Side-chain swaps in a minibinder against an alpha/beta fold hydrolase

The target is an alpha/beta fold hydrolase from Pseudomonadota, possibly one domain of the protein: MPMTLEVETGQFVQANGLKIHYHALGEGKPVVMLHGGGPGAAGWSNYSRNVKPLARTFRTIVIDLPGFGKSDKTASQGSVFEFMSDAVVGVMDALKIDKASFIGNSLGGGTSLKTCVRHPDRVDRMVLMGPAGSLPMFTMLPEGMRLLRSYYGGTGPSLEKLKTFLEYLVFDPSQISEELLQARYELSCDPQVIANPPMKNMGKQLPADQLWRDNLSALPHKTLLVFGREDRTVPLDAAFILLRTLRNATLHVMPNTGHWAQWERAEEFNRLCEEFLA

The starting binder has 74 residues: HHHTQRERERERLQLERRANYVLQFIFYYLQEKARRRAEEEGGEAVAQKGDDKVEAIMEGLFLIAKSILDKIFA

Backbone model:
């Protein structure tokens, strides 16, 4: 049954001293799929509309990054992107995957870019949706990013805060089911996450988390940038900076689409990935 | 001009987006200049010095923009 696919594909692996949860489905070229860093984020919910279609062609590996989903609840002690990229490479090592293409949303997008910088031989191609860390940190925070960063502050997690964040995450919030809202809320309320939020160091602006400082123009990796025109978390304007910086990038913009292009326009997104990653 | 709290919040967000657009264009220009200089002069030290200068200028511009918006919506 489609709902049991999440349970059936779920597995654990030890990577860099962490217990990491991931979903594996399909055979062929390996594609690592990395979720965003919003409250209650997880690999499956981020890619629930993409895994089965893409698994017809690819070996899909959907990772719960440290601090998220069913993985160990740990935050970085230093750079978030270095920590996350090392964890992803650790999972690849444990699964004996020498090189993979990456699909990365937000945090997962920045993690993908950092992986290219630190481990250029481990990444084939990238599909990036609103990659975090690509924004110049010298702008006022977009509405979605501000809501993300404030979620655990004040009185802590609440359904009201989460619902408001999800309203800014996507273009049409009526598409957010009660089931998705509750699942994300439950994950966001994990006591280990509340005690040590996984994105807490992102606000420190460490140089290694300022991806614009990396020599991105030297990266040879073919890259497809997929942006929603109405992305209120990592705005479309950042995409033009990336397009001009990345040597081998193409940009695809979807109207009436927010920060979750892979979910909001899943059929179009899946076709783009089939063509680009083939 | 009678505005509700929600209307003032929306208006501020709209101006923030426009200010961010300007800041992003300035960043692009400064980064392009710093990158060209690093290519001409070479070396990691030149590139890092250029990046630090871009960051310092942009942080100053950001603080000015924020101060203006704070005054407008005080």
């Amino acid at each position: 049954m489609p709902m049991t696919l999440e349970v059936e594909t779920g597995q654990f692996v030890q990577a860099n001293g962490l217990k990491i949860h991931y979903h594996a489905l399909g055979e062929g070229k390996p594609v690592v799929m990395l979720h965003g860093g919003g409250p209650g984020a997880a690999g499956w919910s981020n890619y629930s509309r993409n895994v089965k279609p893409l698994a017809r062609t690819f070996r899909t590996i959907v990772i719960d990054l440290p601090g998220f989903g069913k993985s160990d609840k740990t935050a970085s002690q230093g750079s978030v992107f270095e920590f996350m990229s090392d964890a992803v490479v650790g999972v690849m090592d444990a699964l004996k995957i020498d090189k993979a293409s990456f699909i990365g949303n937000s945090l997962g997008g920045g993690t993908s870019l950092k992986t290219c910088v630190r481990h250029p031989d481990r990444v084939d191609r990238m599909v990036l949706m609103g990659p975090a860390g690509s924004l110049p940190m010298f702008t006022m925070l977009p509405e979605g990013m501000r809501l993300l960063r404030s979620y655990y502050g004040g009185t802590g997690p609440s359904l009201e805060k989460l619902k408001t964040f999800l309203e800014y995450l996507v273009f049409d919030p009526s598409q957010i089911s009660e089931e998705l809202l509750q699942a994300r809320y439950e994950l966001s309320c994990d006591p280990q996450v509340i005690a040590n939020p996984p994105m807490k160091n992102m606000g420190k602006q460490l140089p290694a988390d300022q991806l614009w400082r990396d020599n991105l123009s030297a990266l040879p990796h073919k890259t497809l940038l997929v942006f929603g025109r109405e992305d209120r978390t990592v705005p479309l304007d950042a995409a033009f900076i990336l397009l001009r910086t990345l040597r081998n990038a193409t940009l695809h913009v979807m109207p009436n689409t927010g920060h979750w292009a892979q979910w909001e326009r899943a059929e179009e997104f899946n076709r783009l990935c089939e063509e680009f990653l083939a | 001009h009678h505005h509700t709290q929600r209307e003032r919040e929306r208006e501020r967000l709209q101006l923030e987006r426009r200010a961010n657009y300007v800041l992003q264009f300035i960043f692009y220009y400064l980064q392009e200049k710093a990158r060209r200089r690093a290519e001409e002069e070479g070396g990691e030290a030149v590139a890092q010095k250029g990046d630090d200068k871009v960051e310092a200028i942009m942080e100053g511009l950001f603080l000015i923009a924020k101060s203006i918006l704070d005054k407008i919506f005080a």

The site combines a largely hydrophobic loop from Pro136 to Met140, a patch around Trp212 and Arg213, and a helix carrying Asp237, Phe240, Ile241 and Arg244. The binder's first helix lies against the loop and that target helix, while its second meets the loop and the Trp212 patch. Throughout, residues numbered above 100 are the target's and the rest are the binder's. The effect of each swap is inferred from a predicted complex, so structures and outcomes alike are computed rather than measured. Each candidate is built on the best design so far, called the parent sequence.

Swapping aspartate 51 to glutamate is predicted to make the binder less potent than the parent sequence. Asp51, on the second helix, rests against Trp212 and Arg213. Glutamate keeps the charge and adds a methylene, so the extra reach may suit an acid poorly here, but the candidate has no reliable pose to inspect. Asp51 stays.

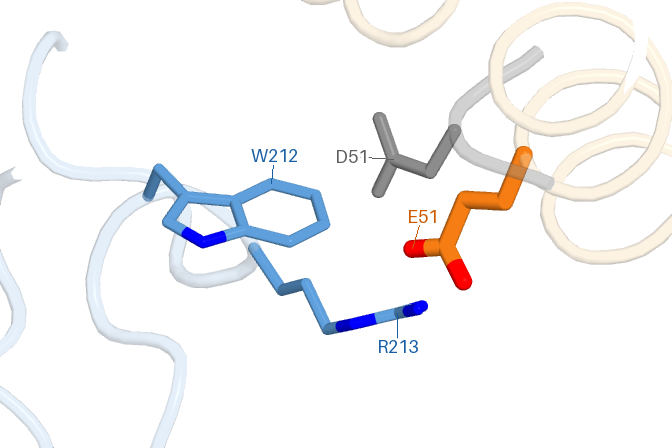
Aspartate 51 to glutamate beside Trp212 and Arg213, with the old side chain gray, the new one orange and target residues blue. The close-ups each come from a single predicted structure, whose polar contacts are dashed; the text counts only contacts that most of the models share.

Together, glutamine 24 to threonine, alanine 47 to leucine and aspartate 51 to lysine strongly favor complex formation in the model. Thr24 keeps glutamine's contact with Asp237 and trades Pro136 and Thr139 for Ile241, while Leu47 just reaches Asn215. Lys51 still lies against Trp212 and Arg213 and adds hydrogen bonds to the backbone of Trp212 and Asp214, as its amine can donate to carbonyls. Gln48 gains hydrogen bonds to Arg213, though Gln31 loses its bond to Trp212. No single swap can take the credit, and all three enter the parent sequence.

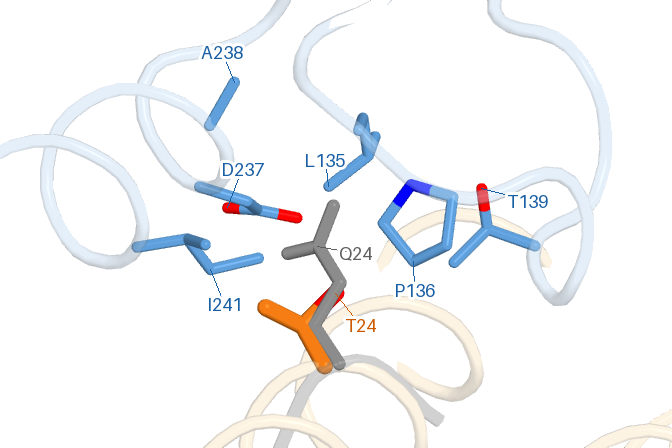
Glutamine 24 to threonine, with Pro136, Thr139, Asp237 and Ile241.

According to the prediction, asparagine 20 to histidine, phenylalanine 27 to tryptophan and tyrosine 28 to glutamate make the binder far worse at holding the target. In the parent's first helix, Asn20 hydrogen bonds to the Met140 backbone, Phe27 nestles among Pro136, Phe138, Trp212 and Ile241, and Tyr28 bonds to Arg244. Larger groups at 20 and 27 could crowd the loop, but the candidate cannot be placed with confidence. It is dropped.

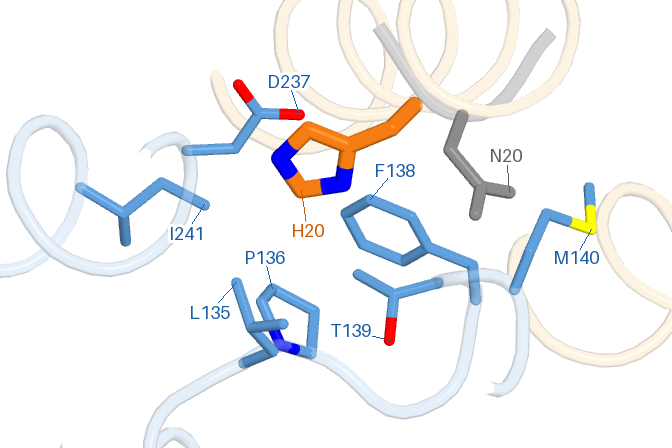
Asparagine 20 to histidine, with Phe138, Thr139, Met140 and Asp237.

The binder bearing glutamate 16 to aspartate, arginine 17 to lysine and lysine 51 to arginine underperforms the parent sequence in the prediction. Asp16 still touches Met140 but loses the salt bridge to Arg146, and Lys17 gives up a faint contact with Glu143. Arg51 engages only Arg213, leaving Trp212 and Asp214, and Gln48 loses its hydrogen bonds. Every charge is preserved, so length and shape are the likelier causes. None is kept.

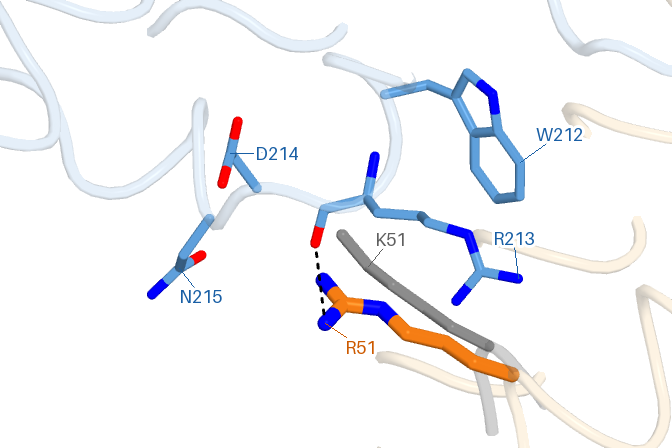
Lysine 51 to arginine, with Trp212, Arg213, Asp214 and Asn215.

Changing methionine 58 to isoleucine is expected to render the binder less potent. Both side chains meet Phe138 from the second helix, while elsewhere Leu23 leaves Thr139 and Tyr28 gains Ile241. These contacts explain little, though flexible methionine may fit the ring better than a branched residue does. Met58 stays.

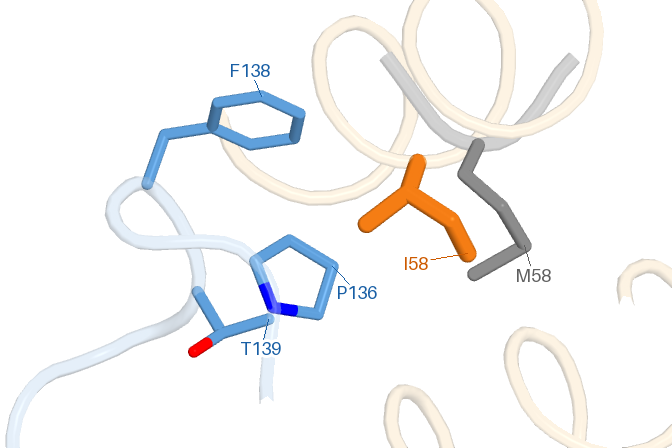
Methionine 58 to isoleucine, with Pro136, Phe138 and Thr139.

Relative to the parent sequence, glutamate 16 to leucine, tyrosine 21 to glutamine and glutamate 59 to tryptophan seem to leave predicted complex formation about the same. Leu16 keeps Met140 without the Arg146 salt bridge, Gln21 only grazes Asp237 where tyrosine rested on it, and Trp59 meets Phe138 as glutamate did. That salt bridge looks dispensable, unless the swaps offset one another. The parent is unchanged.

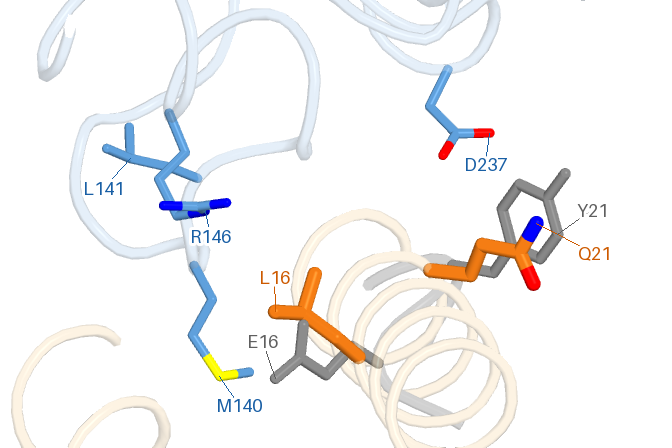
Glutamate 16 to leucine and tyrosine 21 to glutamine, with Met140, Arg146 and Asp237.

By the prediction, glutamine 48 to arginine makes the binder no better or worse at holding the target. Gln48 hydrogen bonds to the backbone and side chain of Arg213, whereas Arg48 hardly reaches that like-charged residue. Those bonds apparently contribute little, and the parent keeps Gln48.

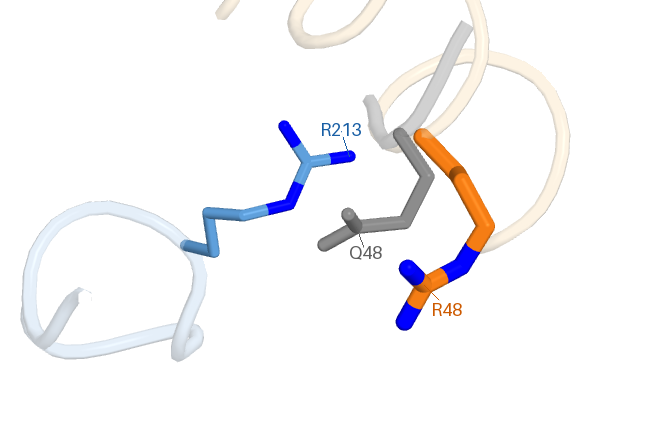
Glutamine 48 to arginine, with Arg213.

A candidate with leucine 13 to valine, asparagine 20 to leucine, tyrosine 28 to phenylalanine and phenylalanine 62 to leucine is computed to fall far behind the parent sequence. Its pose is uncertain, but Leu20 and Phe28 lack the groups that bond to Met140 and Arg244. Val13 offers less reach toward Glu143, and Leu62 removes the ring covering Phe138, Thr139 and Met140. Any of these could matter, and the set is discarded.

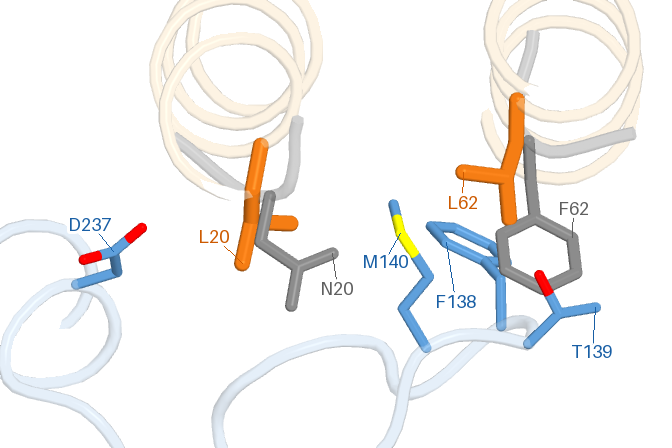
Phenylalanine 62 to leucine and asparagine 20 to leucine, with Phe138, Thr139 and Met140.

Combining glutamate 32 to aspartate, glutamine 48 to tryptophan, lysine 51 to aspartate and methionine 58 to tryptophan is predicted to leave the binder far less potent. No dependable pose emerges. The swaps shorten the acid that pairs with Arg244, remove the amine bonding to the target backbone, and put bulky rings where the parent meets Arg213 and Phe138. Lost polar contacts and crowding are both plausible, and nothing carries forward.

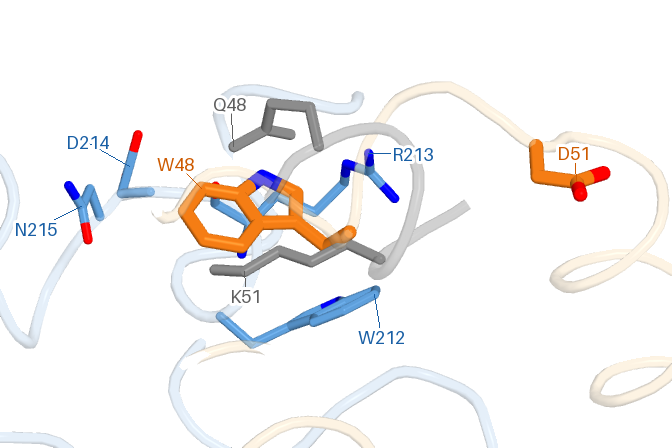
Glutamine 48 to tryptophan and lysine 51 to aspartate, laid onto the parent's pose beside Trp212, Arg213 and Asp214.

Against the parent sequence, phenylalanine 27 to tyrosine strongly disfavors modelled complex formation. The ring keeps Pro136, Trp212 and Ile241 but loses Phe138, and hydrogen bonds from Gln48 to Arg213 and from Lys51 to Trp212 disappear. Only a hydroxyl has been added, which suggests that this hydrophobic pocket has little room for a polar atom. Phe27 stays.

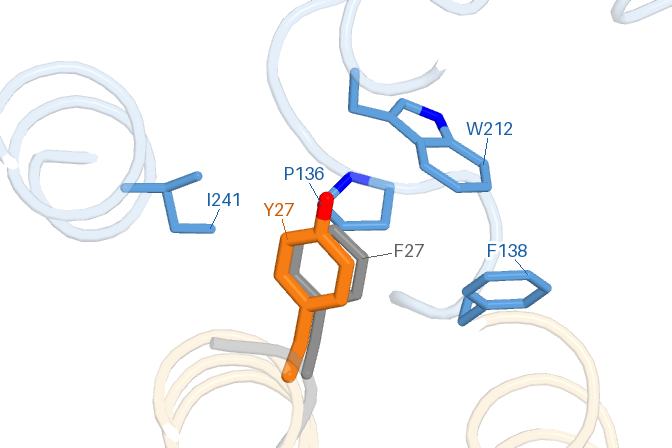
Phenylalanine 27 to tyrosine, with Pro136, Phe138, Trp212 and Ile241.

According to the model, leucine 13 to phenylalanine, tyrosine 21 to leucine, leucine 47 to proline and glutamate 59 to tyrosine leave the binder's hold about the same. Phe13 adds Arg146 to its Glu143 contact, Leu21 and Tyr59 only brush Asp237 and Phe138 respectively, and Pro47 leaves Asn215. Gln48 and Lys51 lose their bonds to the target backbone, perhaps because proline disturbs the helix. Gains and losses may cancel, and the parent stands.

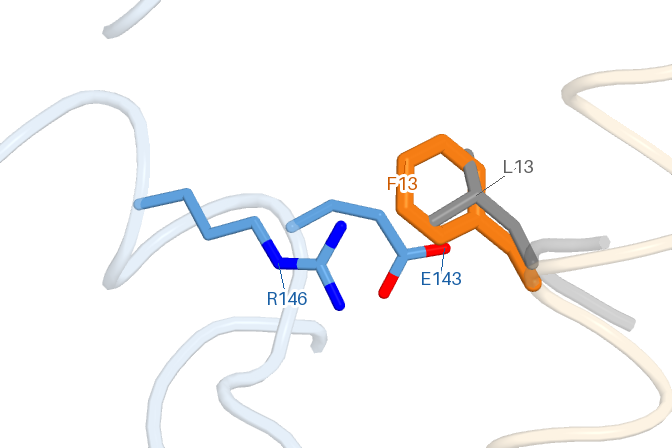
Leucine 13 to phenylalanine, with Glu143 and Arg146.

The binder bearing arginine 17 to glutamine, glutamate 55 to aspartate and phenylalanine 62 to arginine is predicted to perform far below the parent sequence. Arg17 scarcely meets the target, but Glu55 lies on Phe138 and Trp212 while pairing with Arg213, and Phe62 covers the loop. A shorter acid might fall short, and a charge might suit the loop poorly, though there is no trustworthy pose to confirm either. The candidate is set aside.

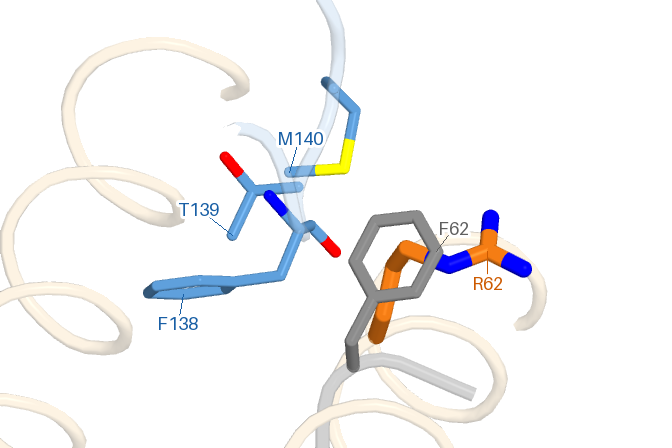
Phenylalanine 62 to arginine, with Phe138, Thr139 and Met140.

On its own, asparagine 20 to tyrosine is expected to render the binder far less potent. Asn20 fits against Thr139 and Met140 and bonds to the latter's backbone. Tyr20 instead meets Leu135, Pro142 and Pro235, while Leu23 and Phe62 both lose Thr139. The small amide probably seats the loop in a way the large ring cannot, and it is retained.

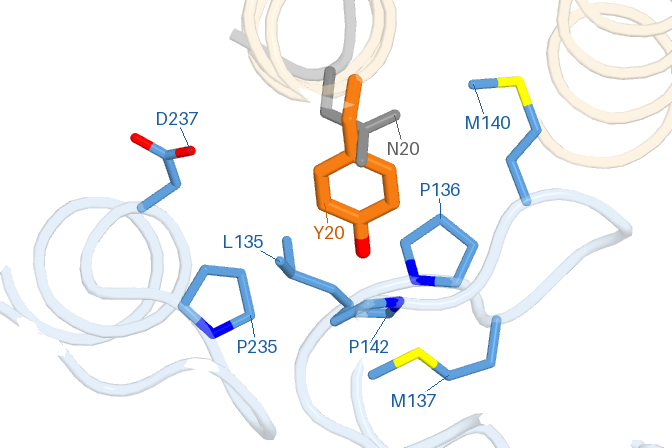
Asparagine 20 to tyrosine, with Leu135, Met140, Pro142 and Pro235.

Relative to the parent sequence, tyrosine 28 to threonine strongly favors predicted complex formation. Tyr28 leans on Arg244 and hydrogen bonds to it, whereas Thr28 settles on Ile241. On the second helix, Glu55 shifts from Phe138 to Met137, and Lys51 loses its Asp214 bond while its own backbone gains one to Arg213. A compact, branched residue may fit the target helix better, even at the cost of a hydrogen bond. Thr28 joins the parent sequence.

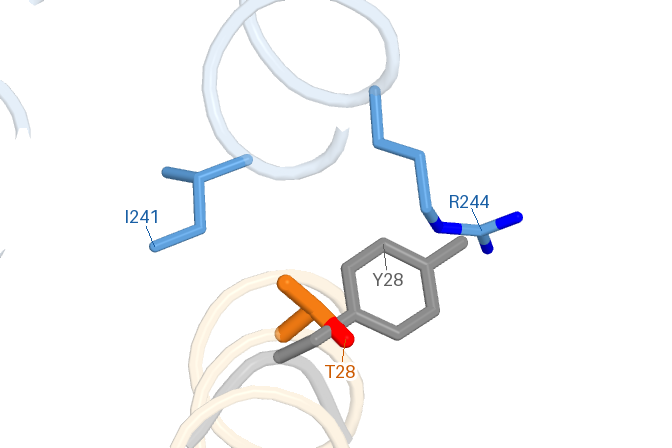
Tyrosine 28 to threonine, with Ile241 and Arg244.

In the prediction, lysine 51 to isoleucine, glutamate 55 to threonine, methionine 58 to glutamine and phenylalanine 62 to tyrosine make the binder far worse at holding the target. These swaps remove the amine that bonds to Trp212 and an acid that pairs with Arg213, and bring polar groups to the face covering Phe138. With the pose unresolved, their effects cannot be separated. All are dropped.

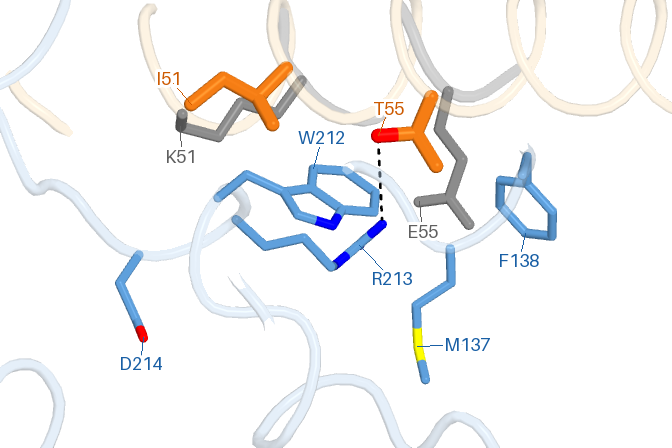
Glutamate 55 to threonine and lysine 51 to isoleucine, with Met137, Trp212 and Arg213.

The candidate carrying tyrosine 21 to leucine, threonine 28 to isoleucine, glutamate 59 to threonine and leucine 69 to isoleucine outperforms the parent sequence in the model. Position 21 moves from Asp237 to Phe240, and Ile28 reaches Phe240 and Arg244 as well as Ile241. Phe25 also gains Phe240 and Ala19 gains Met140, while Thr59 and Ile69 loosen their contact with the loop. Wider hydrophobic coverage of Phe240 is a reasonable explanation, although no swap is isolated. This becomes the parent sequence.

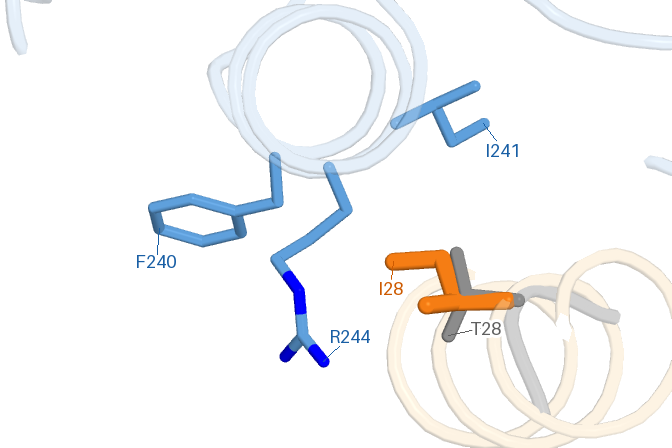
Threonine 28 to isoleucine, with Phe240, Ile241 and Arg244.

Swapping glutamate 16 to arginine, asparagine 20 to tyrosine and leucine 21 to isoleucine is predicted to make the binder far less potent. Arg16 and Tyr20 still touch Met140, but the backbone hydrogen bond is gone, and Ile21 leaves Phe240 to skim Asp237. New salt bridges from Arg6 and Arg10 to Glu167 do not compensate. Tyr20 is the leading suspect, given its effect alone, and the parent stands.

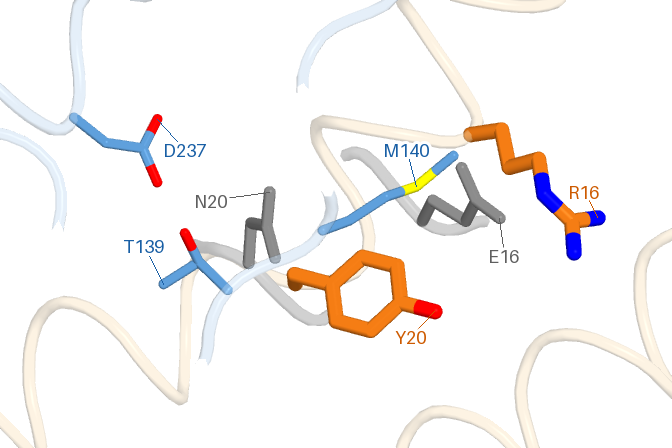
Asparagine 20 to tyrosine and glutamate 16 to arginine, with Thr139, Met140 and Asp237.

The best design overall differs from the start by Leu21, Thr24, Ile28, Leu47, Lys51, Thr59 and Ile69. It ranks far above the start in the predictions, with a confidently modelled interface, and its sequence is: HHHTQRERERERLQLERRANLVLTFIFIYLQEKARRRAEEEGGEAVLQKGKDKVEAIMTGLFLIAKSIIDKIFA

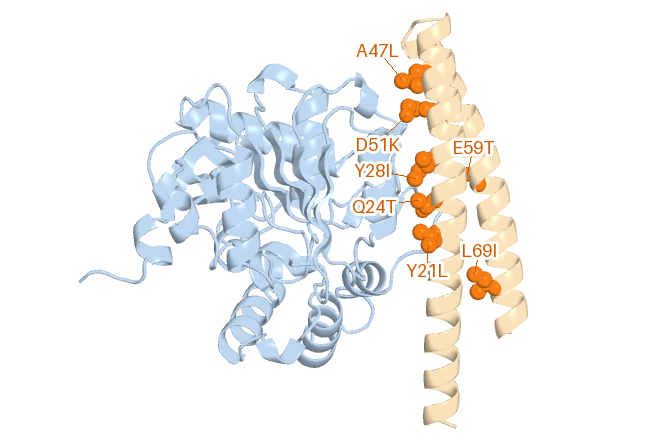
The whole final complex, with the target pale blue, the binder pale orange and side chains that differ from the start as orange spheres.

For this target, the predictions favor a small amide at binder position 20, bonded to the Met140 backbone, and a plain phenyl ring at 27 among Pro136, Phe138, Trp212 and Ile241. They prefer a compact, branched residue to tyrosine at 28, and methionine to isoleucine at 58. With less certainty, because the evidence comes from grouped swaps, they favor Leu21, Thr24 and Ile28 against the Phe240 helix, Phe62 over the loop, and Lys51 and Glu55 at Trp212 and Arg213. Positions 13, 16, 47, 48 and 59 look more forgiving. The changes to avoid are bulk at 20, a hydroxyl on the ring at 27 and, more tentatively, an acid at 51, a shorter residue at 55 or polar groups at 58 and 62.